# Side-chain changes in a minibinder against a Burkholderiales cupin

The target is a cupin from Burkholderiales: MALDHLLPGQTQALVPEGPLPTEFESRALFKGEDLEVMLLLMPEGRRMLDHRVDGEITMQCIKGCVDVISHALGEPDPRPKARLTEGELMYLQRGEPHQLLAVVGSVVLLTIALRKN

The starting design is a 78-residue minibinder: DAEVLDQILFLLERAAPDDPEAAEIYHAIKRMSPEEREEMAELYKKYGKGVYGAPNYEKALLRAIKEAFKEFRKRNGQ

Here is the predicted structure of the unmutated complex.
Amino acid sequence: MALDHLLPGQTQALVPEGPLPTEFESRALFKGEDLEVMLLLMPEGRRMLDHRVDGEITMQCIKGCVDVISHALGEPDPRPKARLTEGELMYLQRGEPHQLLAVVGSVVLLTIALRKN
Amino acid sequence: DAEVLDQILFLLERAAPDDPEAAEIYHAIKRMSPEEREEMAELYKKYGKGVYGAPNYEKALLRAIKEAFKEFRKRNGQ
């Protein structure tokens, strides 16, 4: 298939050379036995709606700035909007709904813990 | 509609290493015209109703994408 994953031991820059794409892109960096890593390239103003992952995740802002609305399972209200800036990381429990909004053009690294059973 | 398609492509990209059908749908969507993408997004919304509370949420959404694509192909003579 046409998706290129990193092989063990390979390196890859997370911030693309040159300008970010003008459209939203996701890129799978790899999917191993226990971990999956995705890169999100989000143009200014672009949203990622109604997202859930069947695993614990981290979201790390590599470049730019995103606003995150997330919701603890079993709670009536979502958490207050959180601003994730460069060098910051957010943790979400398995299945917690979330939405992202790129305040400026942004690069977000998602690390996903794959559920074994 | 563009944000819905982003969600569909994200789910398919994550499934593709383990699911050749997901990989095929991913590439098919990348080749769709704007009108075809709008139809696919509407079908996804239709087949995705009621899966939000499913215990295997991502598998349920992936199944909805597959059903939407099957209907898309049927409607477009593919």

The site on the target combines strands and loops. The strands present a hydrophobic patch of A28, M38, L40, M48, L110 and I112, along with charged residues such as K31, E36, R46 and R47. The loops supply F24 and the stretch from L49 to D54. The binder lays helix 1 across the strands, while its loop residue Y52 and its helix 4 residues Y57 and E58 meet that stretch of target loop.

All structures and binding outcomes here are computed predictions, not measurements. Each variant is built on the best design so far, called the template, and is compared with it.

## E13L

After E13L, does the binder bind the target more or less avidly?

Result: More avidly, the prediction suggests. In helix 1, E13 hydrogen-bonds to target S26 and the backbone of A28. Leucine gives up those bonds but lies against target S26, R27, A28 and M38, and binder L11 gains contact with target H51. A nonpolar side chain probably suits this partly greasy surface better than a carboxylate, which is costly to shield from water. E13L joins the template.

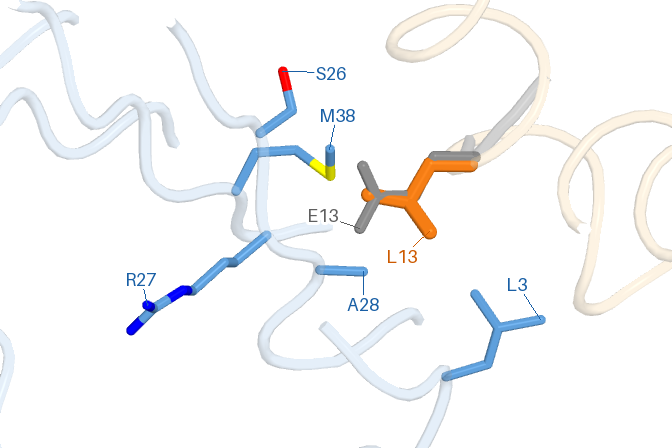
E13L beside target S26, R27, A28 and M38, with the old side chain gray, the new one orange and target residues blue. Throughout, dashed lines are the polar contacts of just the one model drawn; some don't hold up in repeat predictions, and the text doesn't count them.

## R14H/Y57M

How does binding shift, if at all, with R14H/Y57M?

Result: Predicted binding shifts downward. Binder R14, in helix 1, forms a salt bridge with target E36 and rests against M38 and I112. The shorter histidine makes a hydrogen bond in place of the bridge and no longer reaches I112. The bridge between binder D18 and target K31 also goes. Methionine at 57 keeps tyrosine's contact with target R52, so position 14 is the likelier cause, though the pair cannot prove it.

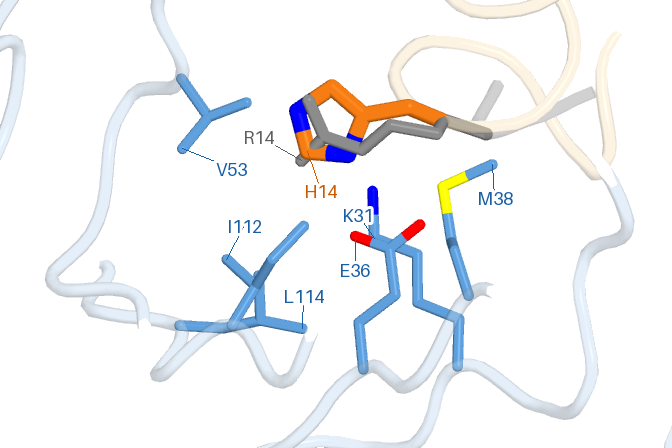
R14H with target K31, E36, M38 and I112.

## L13H

Is L13H expected to enhance or reduce affinity?

Result: It is expected to reduce it greatly. Histidine hydrogen-bonds to the backbone of target S26 and still meets R27 and A28, but loses leucine's contact with M38. A polar ring seems a poor substitute for an aliphatic group beside that methionine. The template keeps L13.

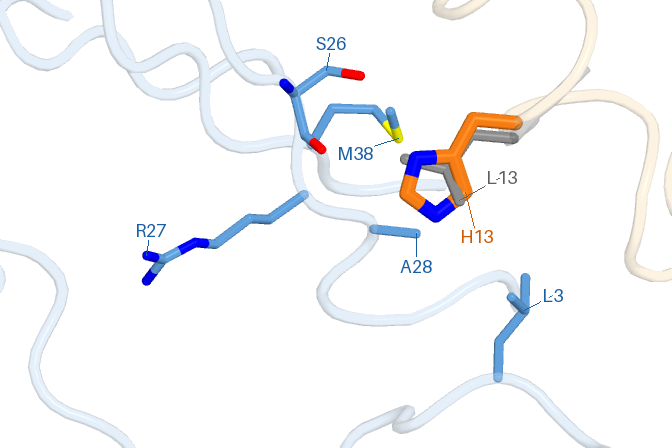
L13H with target S26, R27, A28 and M38.

## D6F/Q7N

What's the binding verdict on D6F/Q7N?

Result: Unfavorable, with weaker predicted binding. Phenylalanine at 6 spreads over target F24, E25, S26, L40 and M48 but sacrifices the salt bridge to R46. Asparagine at 7 loses glutamine's hydrogen bond to the backbone of target D50 and only grazes the surface. Binder F10 and L11 also lose touch with target M48 and H51, respectively, so the new contacts may come at the expense of the fit of helix 1. Neither change is kept.

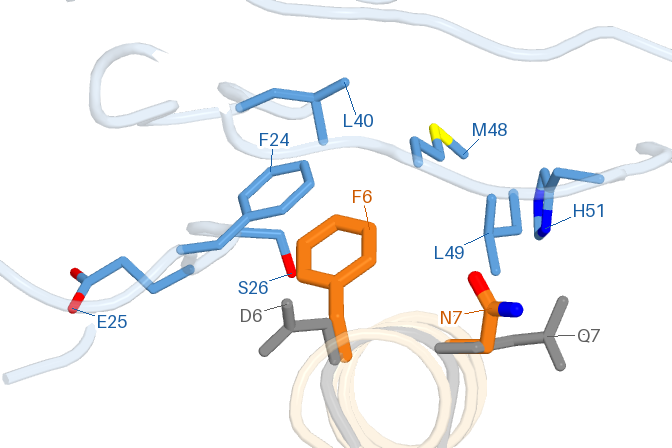
D6F/Q7N with target F24, S26, L40, M48 and H51.

## Y26V/E58F

Is Y26V/E58F expected to keep, gain or lose binding?

Result: It is predicted to lose binding. Binder position 26, in helix 2, has no lasting target contact in either form. E58 touches target V53 and hydrogen-bonds to the backbone of D54, whereas phenylalanine finds no stable partner. Binder L13 also loses contact with target R27 and A28. Losing the hold at 58 is a plausible cause, although Y26V could disturb the binder's own fold.

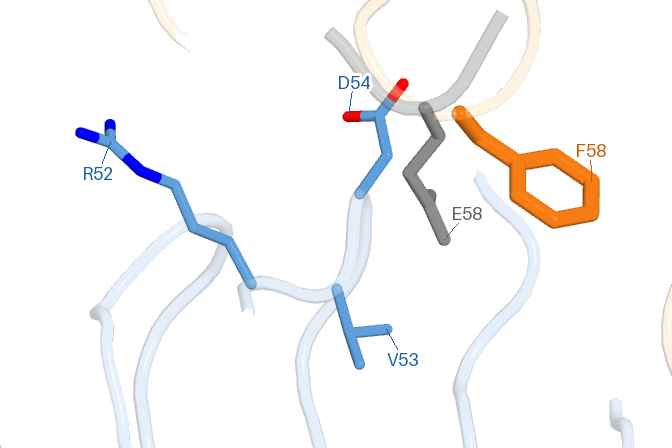
E58F with target R52, V53 and D54.

## Y57N

What happens to predicted affinity with Y57N?

Result: Predicted affinity holds steady. The tyrosine lies against target R52, which asparagine merely brushes, and binder E3 gains a hydrogen bond to the backbone of target R47. The ring at 57 appears dispensable in this setting, but with no advantage to the change, the template stands.

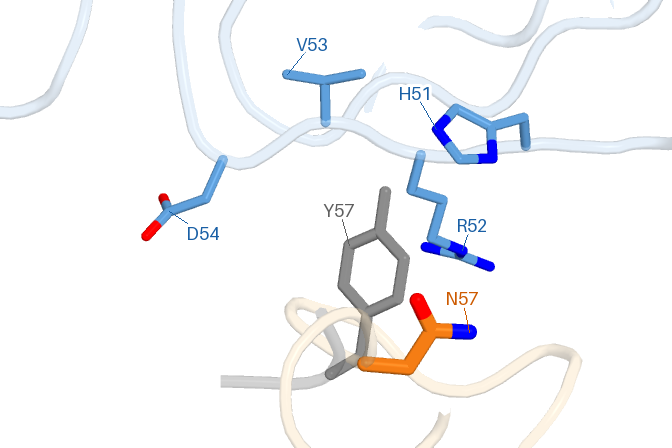
Y57N with target H51, R52, V53 and D54.

## R14D/Y26E

After R14D/Y26E, is the target bound more or less avidly?

Result: Far less avidly, by prediction. The variant has no reliable modelled placement on the target, so its contacts cannot be read. Aspartate at 14 would put a negative charge near target E36, where arginine supplies a positive one. That repulsion is a reasonable explanation, but an effect of Y26E on the fold cannot be excluded.

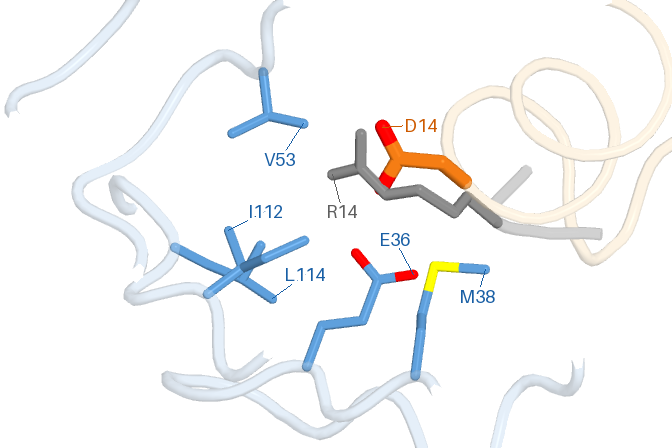
R14D with target E36, M38 and I112.

## A23S/Y57E

Does binding shift with A23S/Y57E, and if so, which way?

Result: Predicted binding doesn't shift. Binder position 23, in helix 2, has no regular contact with the target before or after. Glutamate at 57 stays against target R52 and adds a salt bridge to it. Such a bridge may earn little when water competes for both charges. Neither change is carried forward.

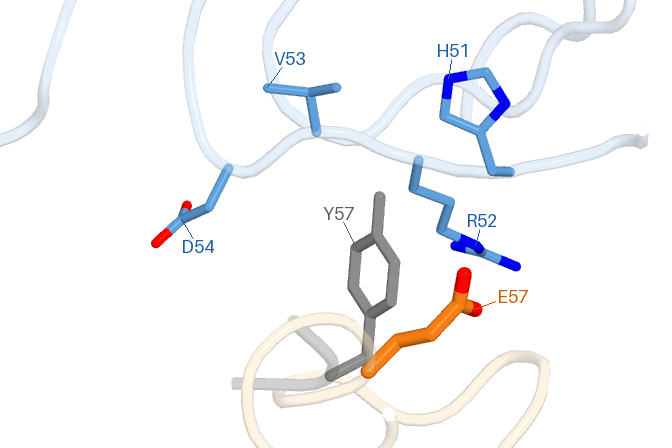
Y57E with target H51, R52, V53 and D54.

## D6N/L11S

Should D6N/L11S be expected to raise or lower affinity?

Result: It is expected to do neither. Asparagine at 6 keeps the contact with target F24 but drops the salt bridge to R46, and serine at 11 scarcely reaches target H51, which leucine touches. Neither interaction seems to contribute much in this template, which stays as it is.

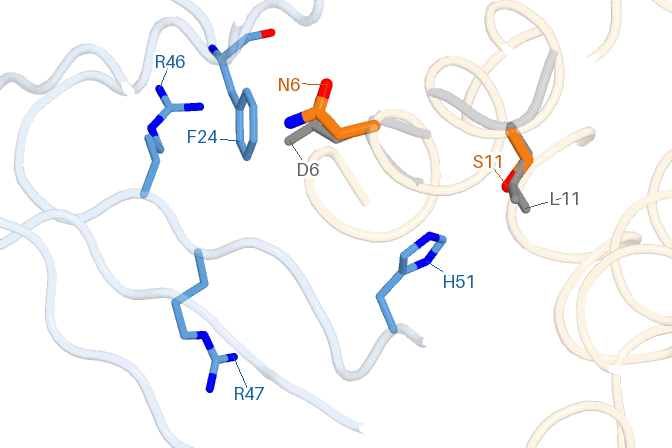
D6N/L11S with target F24, R46, R47 and H51.

## K74A

What's the verdict on binding for K74A?

Result: Indifferent, with no real change predicted. Neither lysine nor alanine at this helix 4 position engages the target. The contact between binder L11 and target H51 disappears without evident cost, again suggesting that it is a light one.

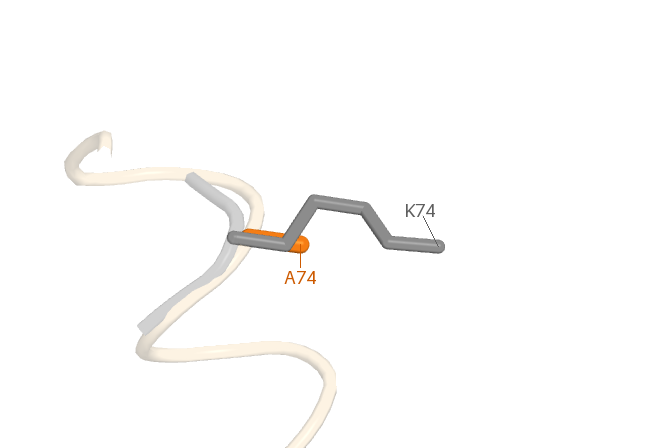
K74A, with no target residue near enough to be drawn.

## L11F/Y52F

Is the L11F/Y52F variant likely to keep, gain or lose binding?

Result: It is predicted to gain binding. Binder F52 retains the hydrogen bond from its backbone to target R52 and nestles among D50, H51, R52 and P97, while binder F11 lies against target H51. New hydrogen bonds link binder Q7 to the backbone of target L49, and the backbones of binder Y57 and E58 to target D54. Binder F10 and E58 give up contact with target H51 and V53, respectively.

Removing the hydroxyl at 52 may let the ring settle closer, and an aromatic at 11 may suit the histidine. Their shares cannot be separated, and both enter the template.

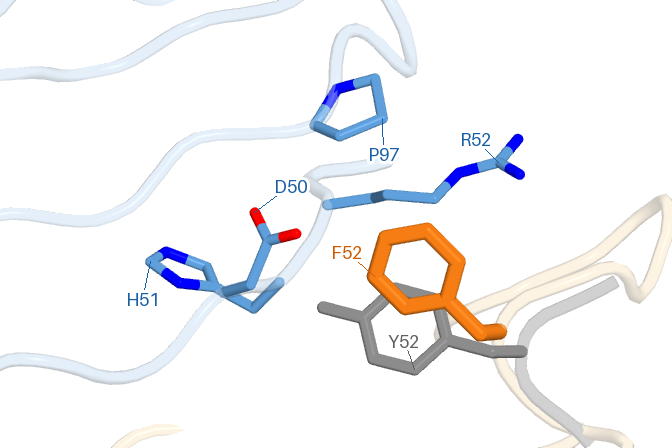
Y52F with target D50, H51, R52 and P97.

## E58F

How does predicted affinity respond to E58F alone?

Result: Predicted affinity falls. Binder E58 sits close to the like charge of target D54, yet hydrogen-bonds with it through both residues' backbones. Phenylalanine still touches D54, but these bonds vanish, as does the one from binder Y57. The network apparently outweighs any repulsion between the acids, and E58 stays.

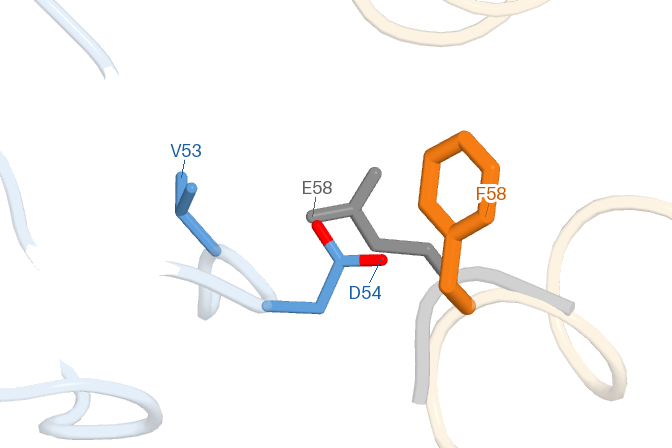
E58F with target V53 and D54.

## L13Y/R14K

With L13Y/R14K, does the binder hold the target more or less avidly?

Result: Less avidly, as modelled. Tyrosine at 13 reaches target L3 and the backbone of D4 but leaves S26 and M38. Lysine at 14 preserves the salt bridge with target E36, yet misses I112 and brings its charge near K31. Binder F11 picks up target V53. Either change could be responsible, since both withdraw from part of the hydrophobic patch.

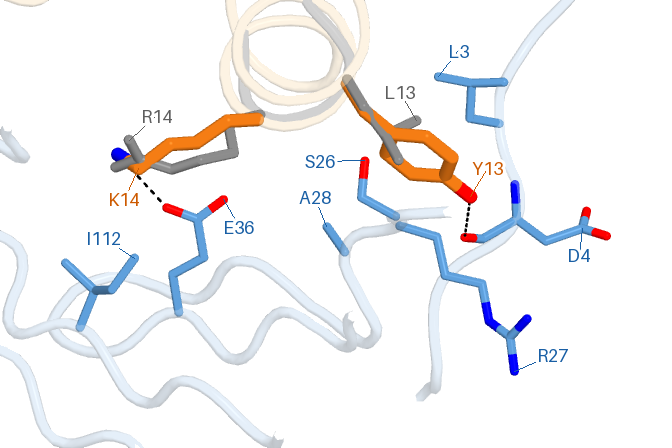
L13Y/R14K with target L3, D4, S26, E36 and I112.

## Y57I/E58W

Which way, if any, does binding shift with Y57I/E58W?

Result: Predicted binding shifts sharply downward. Isoleucine at 57 keeps contact with target R52 but loses H51 and the hydrogen bond to D54. Tryptophan at 58 abandons target D54 and only skims K31, and binder F52 slips off target P97. Helix 4 seems to lose its hold on the target loop, consistent with the effect of E58F, though Y57I may add to the damage.

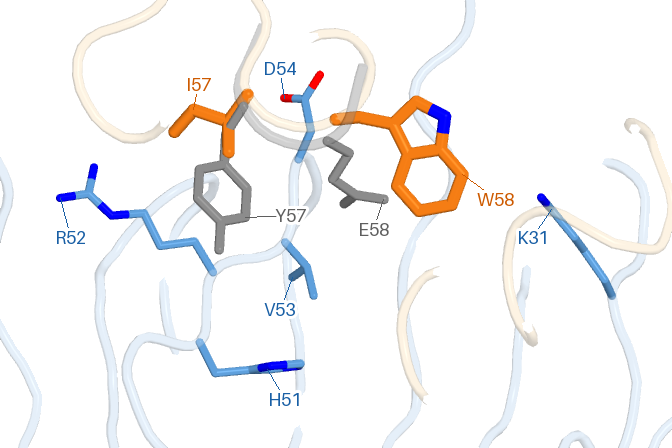
Y57I/E58W with target K31, H51, R52 and D54.

## E67K

Is E67K expected to be affinity-enhancing or affinity-reducing?

Result: It is expected to be neither. This helix 4 position makes no persistent target contact with either charge, which probably explains why the reversal is tolerated. The template keeps E67.

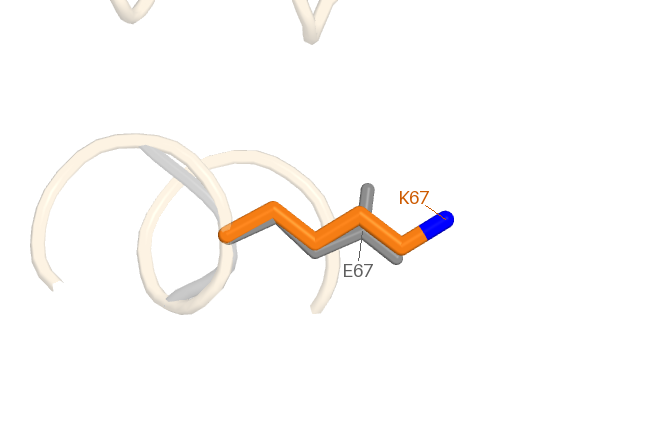
E67K, with no target residue close enough to show.

## F10N/R14N

What's the binding verdict on F10N/R14N?

Result: Strongly unfavorable, with much weaker predicted binding. No trustworthy bound arrangement emerges. In the template, binder F10 sits among target S26, M38, L40, M48 and L110, and binder R14 covers target E36, M38 and I112. Two short polar side chains would presumably leave the hydrophobic patch poorly covered and remove the salt bridge. The cost of each alone is unknown.

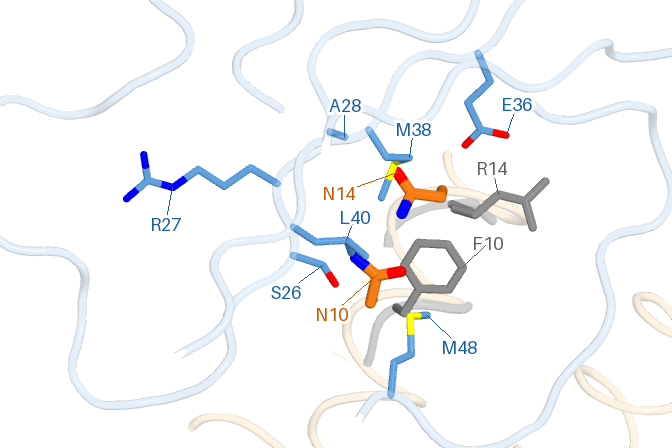
F10N/R14N laid onto the template's pose, with target S26, E36, M38, L40 and M48.

## R14Q/Y57R

Should R14Q/Y57R keep, gain or lose binding to the target?

Result: It is expected to lose a great deal. Glutamine at 14, like histidine, hydrogen-bonds to target E36 without a salt bridge and falls short of I112. Arginine at 57 places a positive charge beside target R52 and loses the bond to D54. Binder Q7 and F52 also shed contacts with the target loop. Poorer charge pairing at both positions may account for the size of the loss.

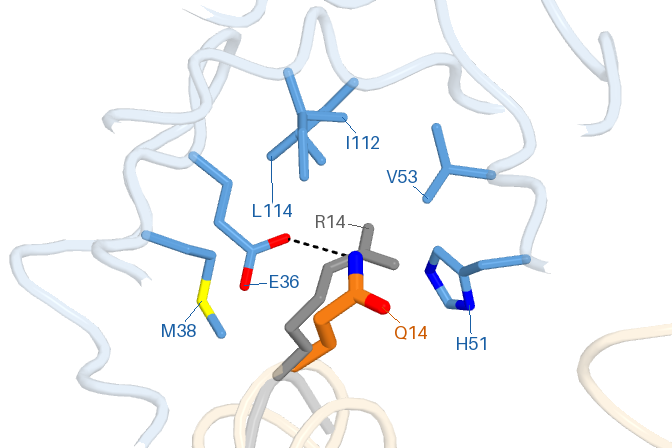
R14Q with target E36, M38 and I112.

## Q7L/F52L

What does Q7L/F52L do to predicted affinity?

Result: Predicted affinity rises. Leucine at 7 trades hydrogen bonds to the backbone of target L49 and D50 for packing against M48 and H51. Leucine at 52 keeps the ring's contacts except target P97. The backbone of binder A54 gains a hydrogen bond to target R52, while binder Y57 loses its bond to target D54. Wider nonpolar coverage by helix 1, a better seated loop, or both may explain the gain. Both changes are kept.

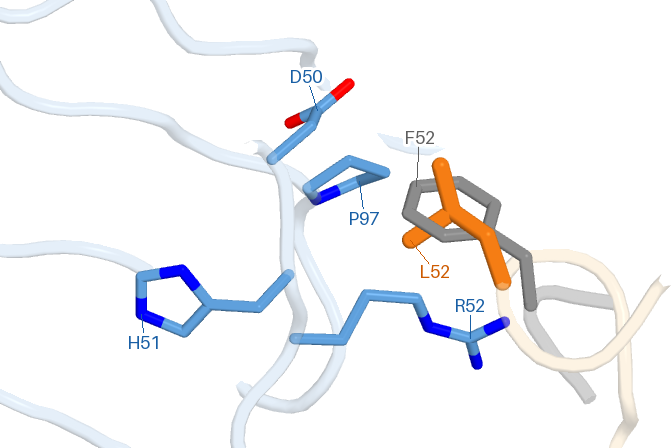
F52L with target D50, H51, R52 and P97.

## Q7L/L11F/E13L/Y52L

The best design overall carries these four changes and is predicted to bind far better than the start, with a confidently modelled interface.

Its sequence is: DAEVLDLILFFLLRAAPDDPEAAEIYHAIKRMSPEEREEMAELYKKYGKGVLGAPNYEKALLRAIKEAFKEFRKRNGQ

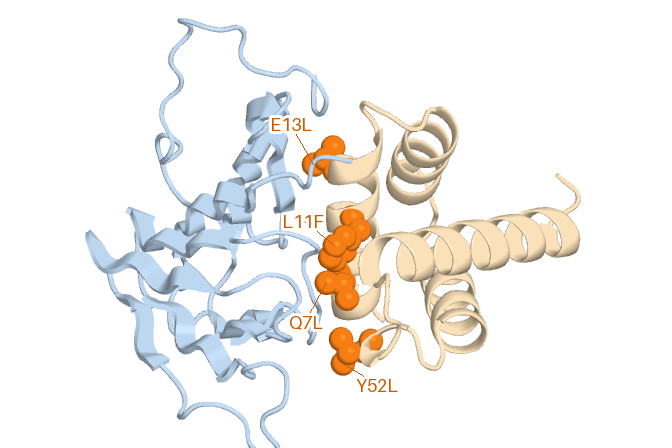
The final complex, with the target pale blue, the binder pale orange and the side chains that differ from the start as orange spheres.

## What does this target want from a binder?

The predictions favor a hydrophobic face on helix 1, with F10 over the target's strand patch and leucine at 13 against target M38. Leucine outperforms both glutamate and histidine there as a single change. At binder position 14 they favor arginine, the only residue tried that both pairs with target E36 and reaches I112. Every variant replacing it fares worse, although each also carries a second change.

Along the target loop, the favored binder has nonpolar L7, F11 and L52 around target H51, all supported by paired changes. It also keeps glutamate at 58 for its hydrogen bonds with target D54. Binder position 57 tolerates asparagine or glutamate on an earlier template, and the changes tried at 23, 67 and 74 make little difference.

The predictions argue against short or acidic residues at binder position 14, polar ones at 13 and probably 10, bulky aromatics at 58, and possibly a positive charge at 57 beside target R52. An added hydrogen bond or salt bridge does not by itself improve predicted binding. The favored designs fit nonpolar side chains to the surface while preserving the polar links to target E36 and D54.